# Mutating a minibinder against bacterial ribonuclease H

The starting design was a 63-residue minibinder set against a bacterial ribonuclease H. All structures and mutational effects described here were computed, not measured experimentally.

Target sequence: MPSVEIYTDGGCEPNPGPGGYGVVLLHPKKRAEASGGFRLTTNNRMEIFAAIAGLEMLKQPCKVTIHSDSKYVVDAMMAGWVAAWKRKGWWRKKTERPENVDLWQRLDALCQTHQVEFRWVKGHAGVLENERCDQLAMVALRQPNLPPDEGYENKPETDSVRPDMQEGEPCGKCSTPVIKRKGKWKPGRDYYYEFHLICPNCQTTYHVESAKRLVEQPPSLF

Starting binder: MTAEEFIAELRRQKEESKDEIIRVVVGRFKVVNVIIESPADDDEPLFVVKAKNEDGKELTAEF

The two are predicted to dock like this:
């Protein structure tokens, strides 16, 4: 089983916004780099995606060390967060999926094929391959005509339903306490939310069951 | 660029290299930019670049 070192980095400017990832794969005899970008995504999605992209470049099962400056990714994989989600069938709470569950499922499947260890590296601390990944990611996110991040842009509204979430609880993306905001009418539905919870930092919106109201559809227009 | 064109360019650069270290560079595509450096005389591929076409067929280039 070959041993490979993979360095990863990802980011967005702004967050959310155009994003990029960069990876460097090292073997004693070979080196590879890859990068790409998305027109609208998040820092955390690009950090996960970088690990996926690096592992997908391996032809066969390998013993892999993934170096990431993302505590989000390293903790999720090494501190048992992904393992706990798997045991619960990929639910964080009753009806709520973990944030970025589509990418976590892809990464977990790759970690079943390879022997993968994640190691944290301090960003901007002179680790040459991590700095190269940052450069690759920044170049990539600045390209014209970036493709959509389908898992971000097409995320079903129900993935954001938190039946029991309260104002002041931490945002699932950035941990900033959410605030309550008056809901908006949505034509063409038999329900609406009188209010929602929103992260003032990343603008993530959460719908709660206690705010949901049922209505009949409006009459047809002339 | 199509998945077929992307993979074909990777393979072309690999096959046409005359250097001791093959250096393959394919970039400026909207999805993936790739640089691979591999010994020309290496019979044991370790890296693979994959792309799927619209029919879901997976195309590959090995290094």
């Amino acid at each position: 089983m070959p041993s490979v070192e993979i360095y990863t980095d990802g980011g967005c400017e702004p967050n959310p916004g155009p994003g990029g990832y960069g990876v460097v794969l090292l073997h004693p005899k070979k080196r590879a780099e890859a990068s790409g970008g998305f027109r609208l995504t998040t820092n955390n999605r690009m950090e996960i995606f970088a690990a996926i992209a690096g592992l997908e470049m391996l032809k066969q099962p390998c013993k892999v060390t993934i170096h990431s400056d993302s505590k989000y990714v390293v903790d999720a994989m090494m501190a048992g967060w992904v393992a706990a989600w798997k045991r619960k069938g990929w639910w964080r709470k009753k009806t709520e999926r973990p944030e970025n569950v589509d990418l976590w499922q892809r990464l977990d499947a790759l970690c079943q094929t390879h022997q993968v260890e994640f190691r944290w590296v301090k960003g901007h601390a002179g680790v040459l391959e991590n700095e190269r990944c940052d450069q690759l990611a920044m170049v990539a996110l600045r390209q014209p005509n970036l493709p959509p991040d389908e898992g971000y842009e097409n995320k079903p509204e129900t993935d954001s339903v938190r039946p029991d979430m309260q104002e002041g609880e931490p945002c699932g993306k950035c941990s900033t306490p959410v605030i309550k905001r008056k809901g908006k009418w949505k034509p063409g539905r038999d329900y609406y939310y009188e209010f929602h919870l929103i992260c003032p930092n990343c603008q993530t919106t959460y719908h709660v069951e206690s705010a949901k109201r049922l209505v009949e559809q409006p009459p047809s227009l002339f | 660029m199509t998945a077929e064109e992307f993979i074909a360019e990777l393979r072309r650069q690999k096959e046409e290299s005359k250097d001791e270290i093959i250096r393959v560079v394919v970039g400026r595509f909207k999805v993936v930019n790739v640089i691979i450096e591999s010994p020309a005389d290496d019979d044991e591929p370790l890296f693979v670049v994959k792309a799927k076409n619209e029919d879901g067929k997976e195309l590959t280039a090995e290094f």

The binder's second strand ran alongside a target strand, with N33, I35 and E37 making backbone hydrogen bonds to target S35, E33 and R31. On its third strand, L46 and V48 bonded to the backbone of target K59 and M57, while F47 nestled among target L25, K30, R31, A32 and L58. Binder D42 formed a salt bridge with target K30.

Each mutant was built on, and compared with, the best design so far, called the reference.

## E37→I

With E37→I, predicted binding was greatly reduced. The glutamate had bonded to target R31 through its backbone, but the mutant could not be placed reliably. Isoleucine can make the same bond, so the contacts left this unexplained.

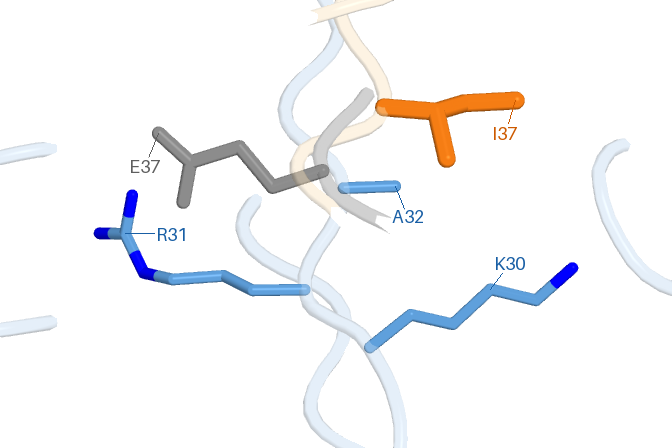
Binder E37→I beside target K30, R31 and A32, with the old side chain gray, the new one orange and target residues blue. In every panel, a dashed line is a polar contact in that particular model; some don't hold up in repeat predictions, and the text doesn't count them.

## S38→D

S38→D left predicted binding essentially unchanged. Serine had rested against target K30, whereas aspartate only grazed target K29 and K30, despite their complementary charge. The binder shifted, loosening the contacts of its P39 and D42, and the mutation was not kept.

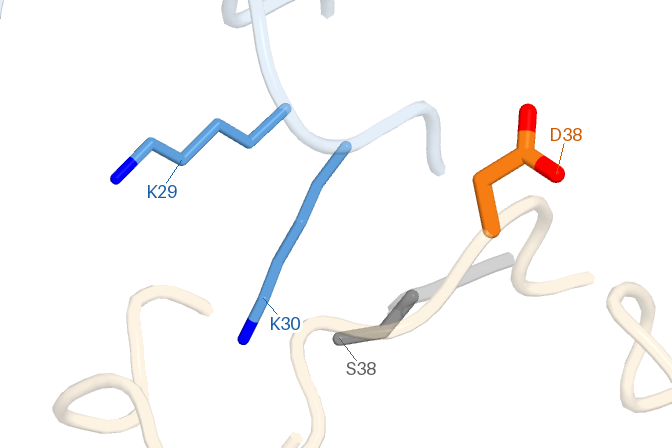
Binder S38→D near target K29 and K30.

## K30→E + P39→Y

This pair made the modelled interaction far weaker. The binder's own K30 had just brushed target L146, and its P39 had leaned on target K29 and K30. No dependable complex emerged, and the charge reversal could not be separated from the added aromatic bulk.

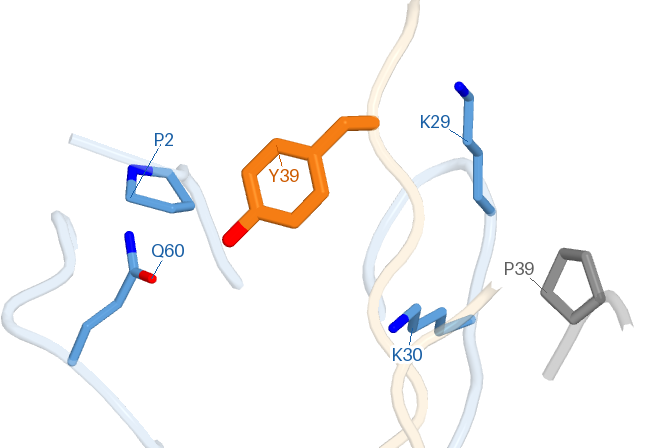
Binder P39→Y overlaid on the reference pose, near target K29 and K30.

## V26→R

Computed binding went down sharply with V26→R. The valine, on the binder's first strand, had no steady target contact, yet the mutant's placement became uncertain. A long, charged side chain may have disturbed the binder's own packing.

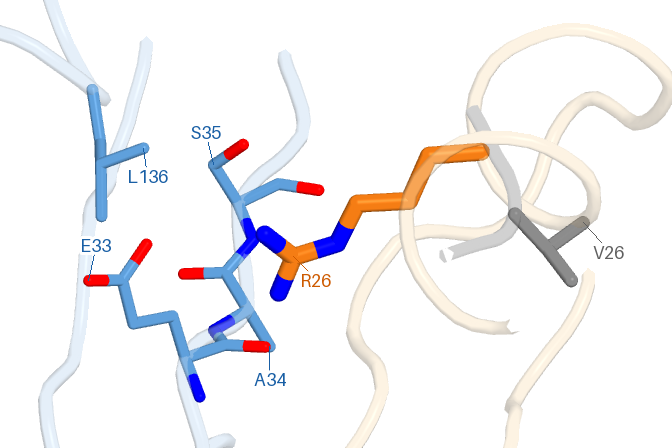
Binder V26→R overlaid on the reference pose, near target E33, A34 and S35.

## E37→V + S38→A + E44→F + F47→L

Predicted affinity was much lower for this mutant, which had no convincing binding position. Binder E37, S38 and E44 had engaged target R31 or K30, and F47 had covered the patch around target L25. Leucine might have filled that patch less well, but no mutation was isolated.

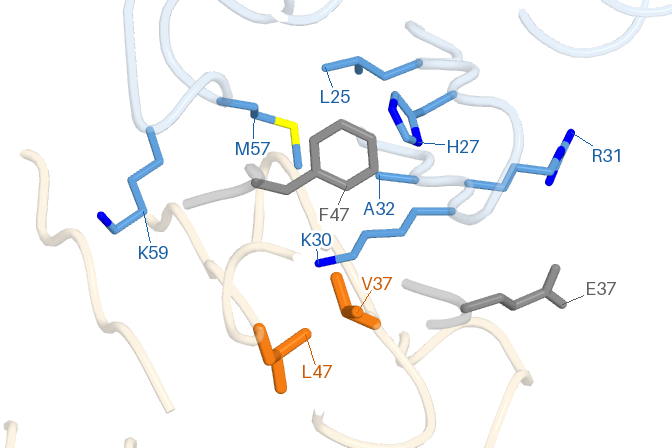
Binder F47→L and E37→V overlaid on the reference pose, near target L25, R31 and A32.

## V31→N

V31→N improved predicted binding and became the reference. This binder loop position had only skimmed target S35, G36, G37 and P147. Asparagine hydrogen-bonded to the backbone of target N145 and lay against L146 and P147. These contacts may have helped, or the loop may simply have been better off without a branched valine.

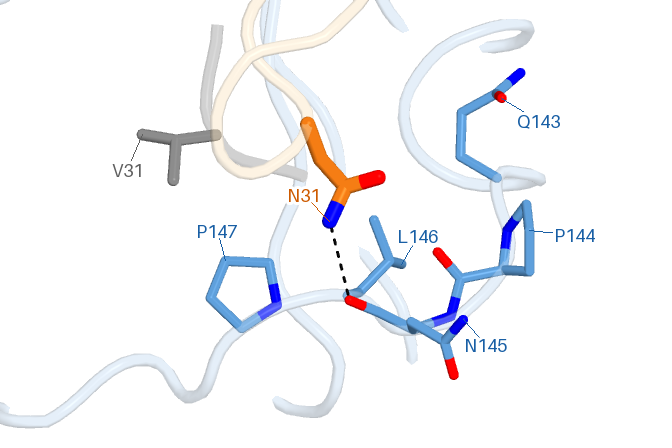
Binder V31→N beside target N145, L146 and P147.

## N33→H + F47→Y

The modelled interaction became much weaker with these mutations, and no trustworthy arrangement was found. Binder N33 had paired with target S35, and F47 had sat against target L25 and L58. A tyrosine hydroxyl may be costly among leucines, though the histidine could also have been responsible.

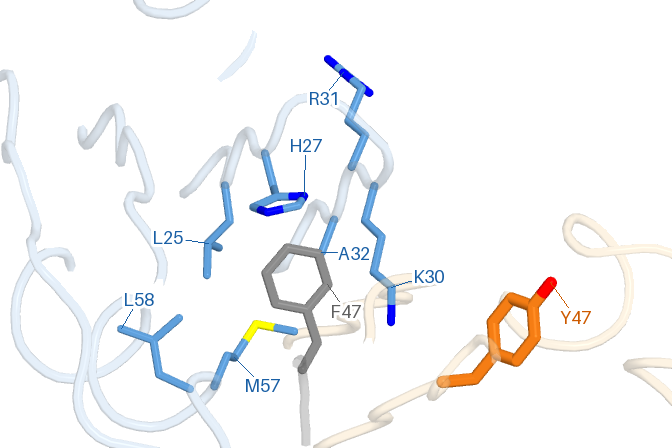
Binder F47→Y overlaid on the reference pose, near target L25, A32 and L58.

## I35→T + S38→F

Here computed binding fell steeply. The binder adopted a different pose, in which position 35 lost its backbone bond to target E33. F38 left target K30 for P2, V4, H27, Q60 and C62. These new contacts apparently did not make up for the original strand pairing.

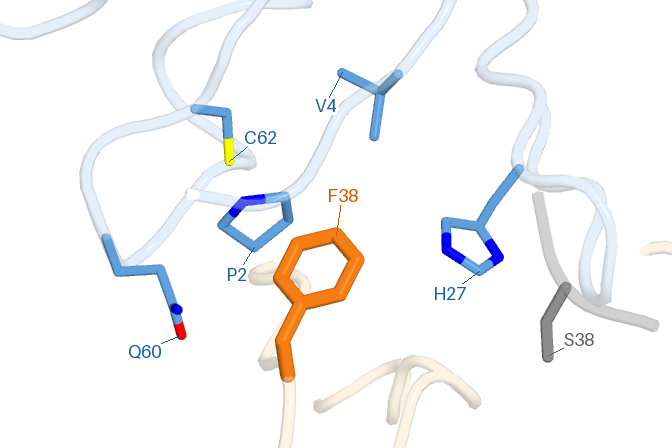
Binder S38→F with the old binder overlaid on the new pose, near target P2, V4, H27, Q60 and C62.

## N31→Y

Predicted affinity stayed about level with N31→Y, so asparagine remained. Tyrosine gave up the contacts with target N145, L146 and P147 and found no steady replacements, suggesting that they were dispensable.

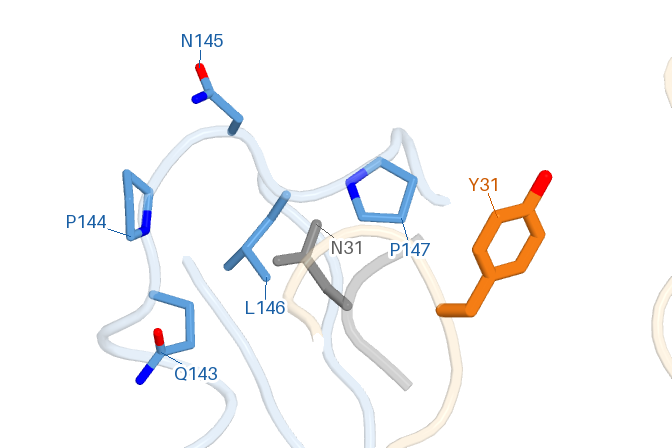
Binder N31→Y near target N145, L146 and P147.

## K14→H

K14→H raised predicted affinity and was carried forward. Neither residue at this position in the binder's helix made steady target contact. Elsewhere, binder R28 gained a hydrogen bond to target Q143, while binder P39 lost touch with target K30. The benefit was presumably indirect.

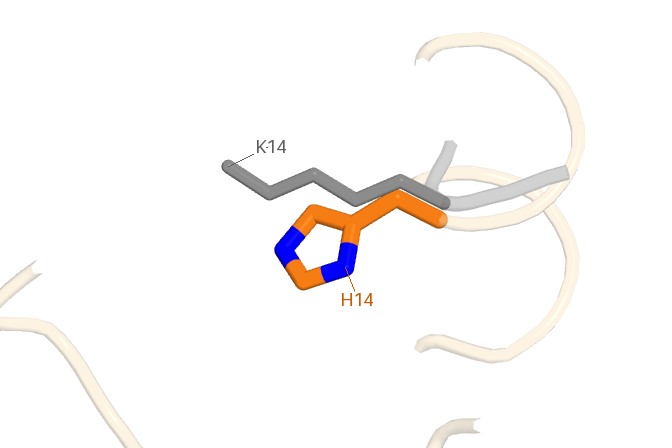
Binder K14→H, with no target residue close enough to draw.

## S38→Y + L46→D + F47→D + V48→W

Predicted binding was severely reduced, with no reliable complex. Binder S38 had touched target K30, while L46, F47 and V48 had supplied hydrophobic contact with target P2, L25, M57 and their neighbours. Burying aspartates and fitting a tryptophan there would probably be costly, although the individual effects were unresolved.

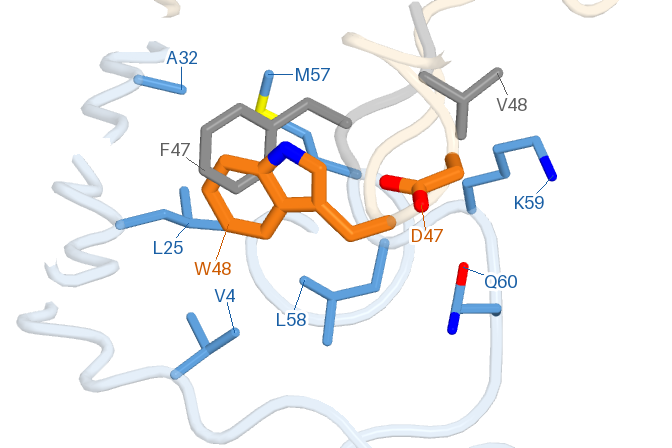
Binder V48→W and F47→D overlaid on the reference pose, near target L25, M57, L58 and K59.

## E37→I

On the current reference, E37→I left computed binding about the same and was not retained. Isoleucine preserved the backbone bond to target R31 and also lay against that residue, while binder N31 gained bonds to target G37. The same mutation had been very damaging in the starting design, so its effect seemed to depend on the surrounding sequence.

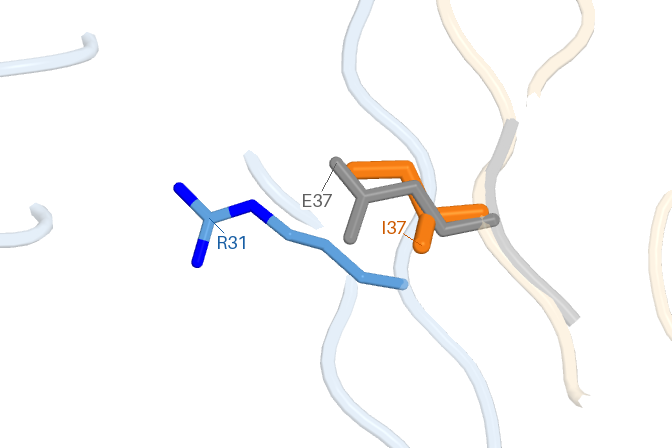
Binder E37→I beside target R31.

## V49→F

The modelled interaction got weaker with V49→F. Neither side chain at this third-strand position held a steady target contact, and binder N31 even gained a bond to the backbone of target G37. The contacts did not account for the decline.

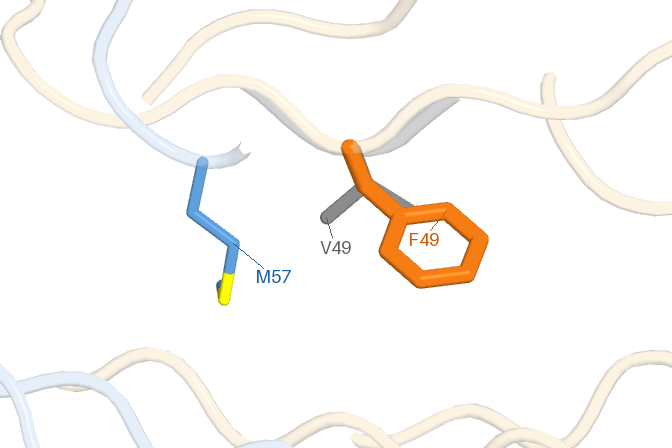
Binder V49→F near target M57.

## N33→D

N33→D made no real difference to predicted binding and was set aside. Aspartate kept the backbone bond to target S35, as might be expected of a similarly shaped residue.

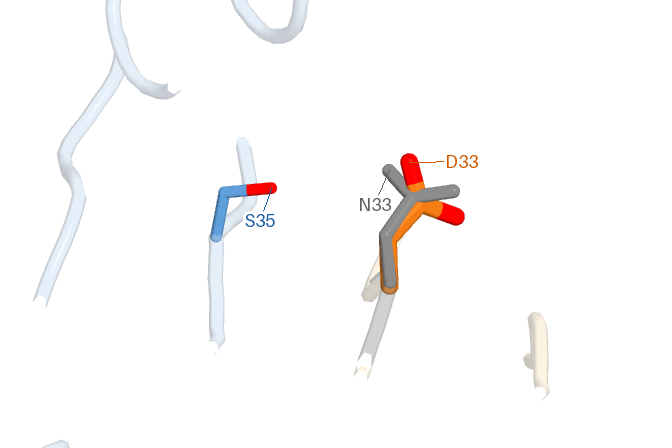
Binder N33→D beside target S35.

## S38→R + P39→M + L46→R + F63→L

This combination gave far lower predicted affinity and no credible placement. Binder S38 and F63 had contacted target K30, P39 had met target K29, and L46 had bonded to target K59. Adding arginines near these lysines may have caused repulsion, but the other mutations could have contributed.

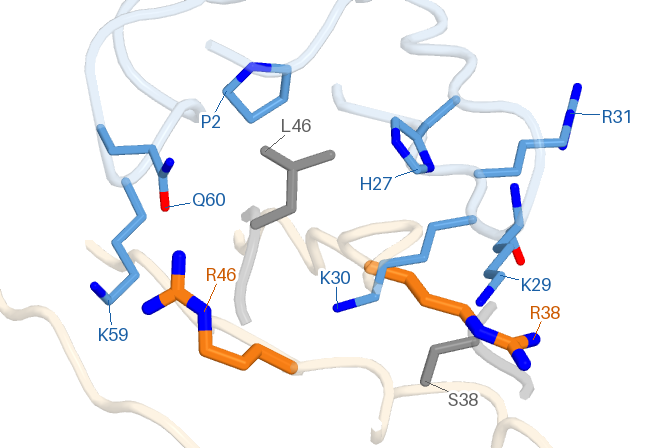
Binder L46→R and S38→R overlaid on the reference pose, near target K29, K30 and K59.

## N31→G + P39→E

Computed binding went up, making this pair the reference. Glycine surrendered the contacts with target N145 and L146, only brushing target S35 to G37. E39 stayed against target K29 and added a backbone bond to it, while binder L46 gained contact with target V4 and K30. Unlike proline, glutamate has a backbone NH, which plausibly extended the strand pairing, though glycine may have shared the credit.

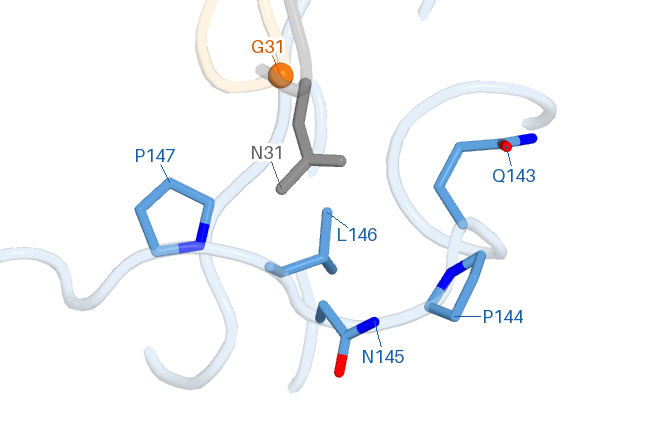
Binder N31→G near target N145, L146 and P147.

## I22→K + R28→S + E37→I + S38→Q

Together these made the modelled interaction stronger, and all were kept. On the binder's first strand, K22, like the isoleucine before it, made no steady target contact, and S28 lost a faint one with target Q143. I37 kept its backbone bond and lay along target R31, while Q38 remained against target K30.

Binder N33 gained another hydrogen bond to target S35, L46 reached target Q60, and I36 traded target M57 for A32. Since E37→I alone had been neutral or damaging, the gain probably involved the other mutations.

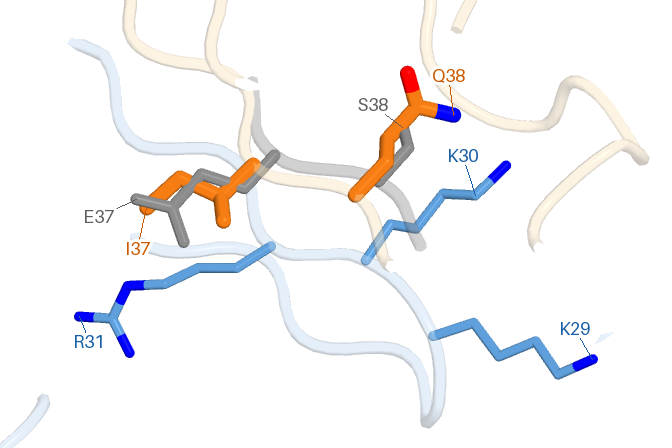
Binder E37→I and S38→Q beside target K29, K30 and R31.

## K18→R + V34→P + I37→V + Q38→E

Predicted affinity was lower for this mutant. Binder position 18 stayed clear of the target, position 34 still grazed target E33 and A34, and V37 preserved the contacts with target R31. E38 added a salt bridge to target K30 and binder G31 bonded to target G37, but binder D41 lost its bridge to target K29 and L46 left target Q60. Proline may have strained the pairing strand, although it was not tested alone.

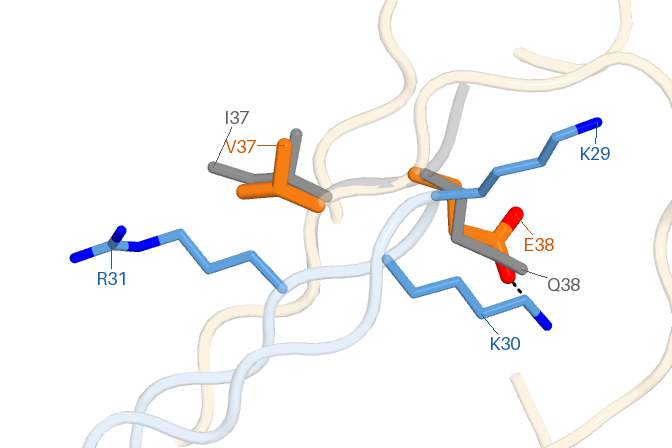
Binder I37→V and Q38→E beside target K29, K30 and R31.

## The final design and the target's preferences

The best design carried K14→H + I22→K + R28→S + V31→G + E37→I + S38→Q + P39→E. Its predicted binding was far stronger than at the start, and its interface was modelled with confidence.

Final binder: MTAEEFIAELRRQHEESKDEIKRVVVGSFKGVNVIIIQEADDDEPLFVVKAKNEDGKELTAEF

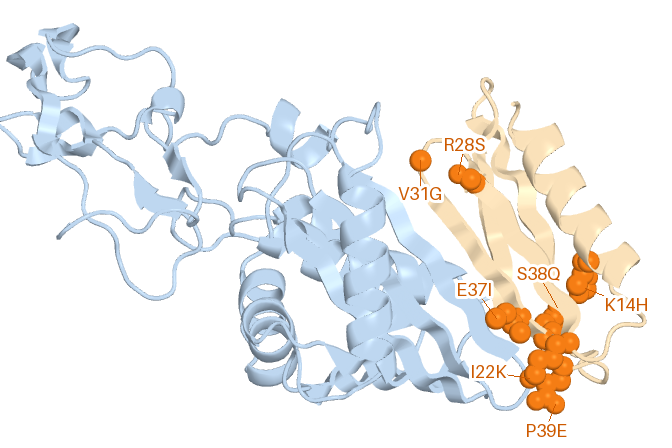
The final complex, with the target pale blue, the binder pale orange and side chains that differ from the start as orange spheres.

The predictions favor a binder strand whose positions 33, 35, 37 and 39 pair with the backbone of target S35, E33, R31 and K29. Asparagine or aspartate suited position 33, and the best design had isoleucines at 35 to 37, glutamine at 38 and glutamate in place of proline at 39. They also favor keeping hydrophobic L46, F47 and V48 against the surface around target P2, L25, M57 and L58, with acidic D41 and D42 facing target K29 and K30.

Arginine at binder position 26 and phenylalanine at 49 were each disfavored alone. On the weaker evidence of combined mutations, the predictions also argue against replacing F47, charging position 46, putting proline at 34, or placing aromatic or basic residues at 38.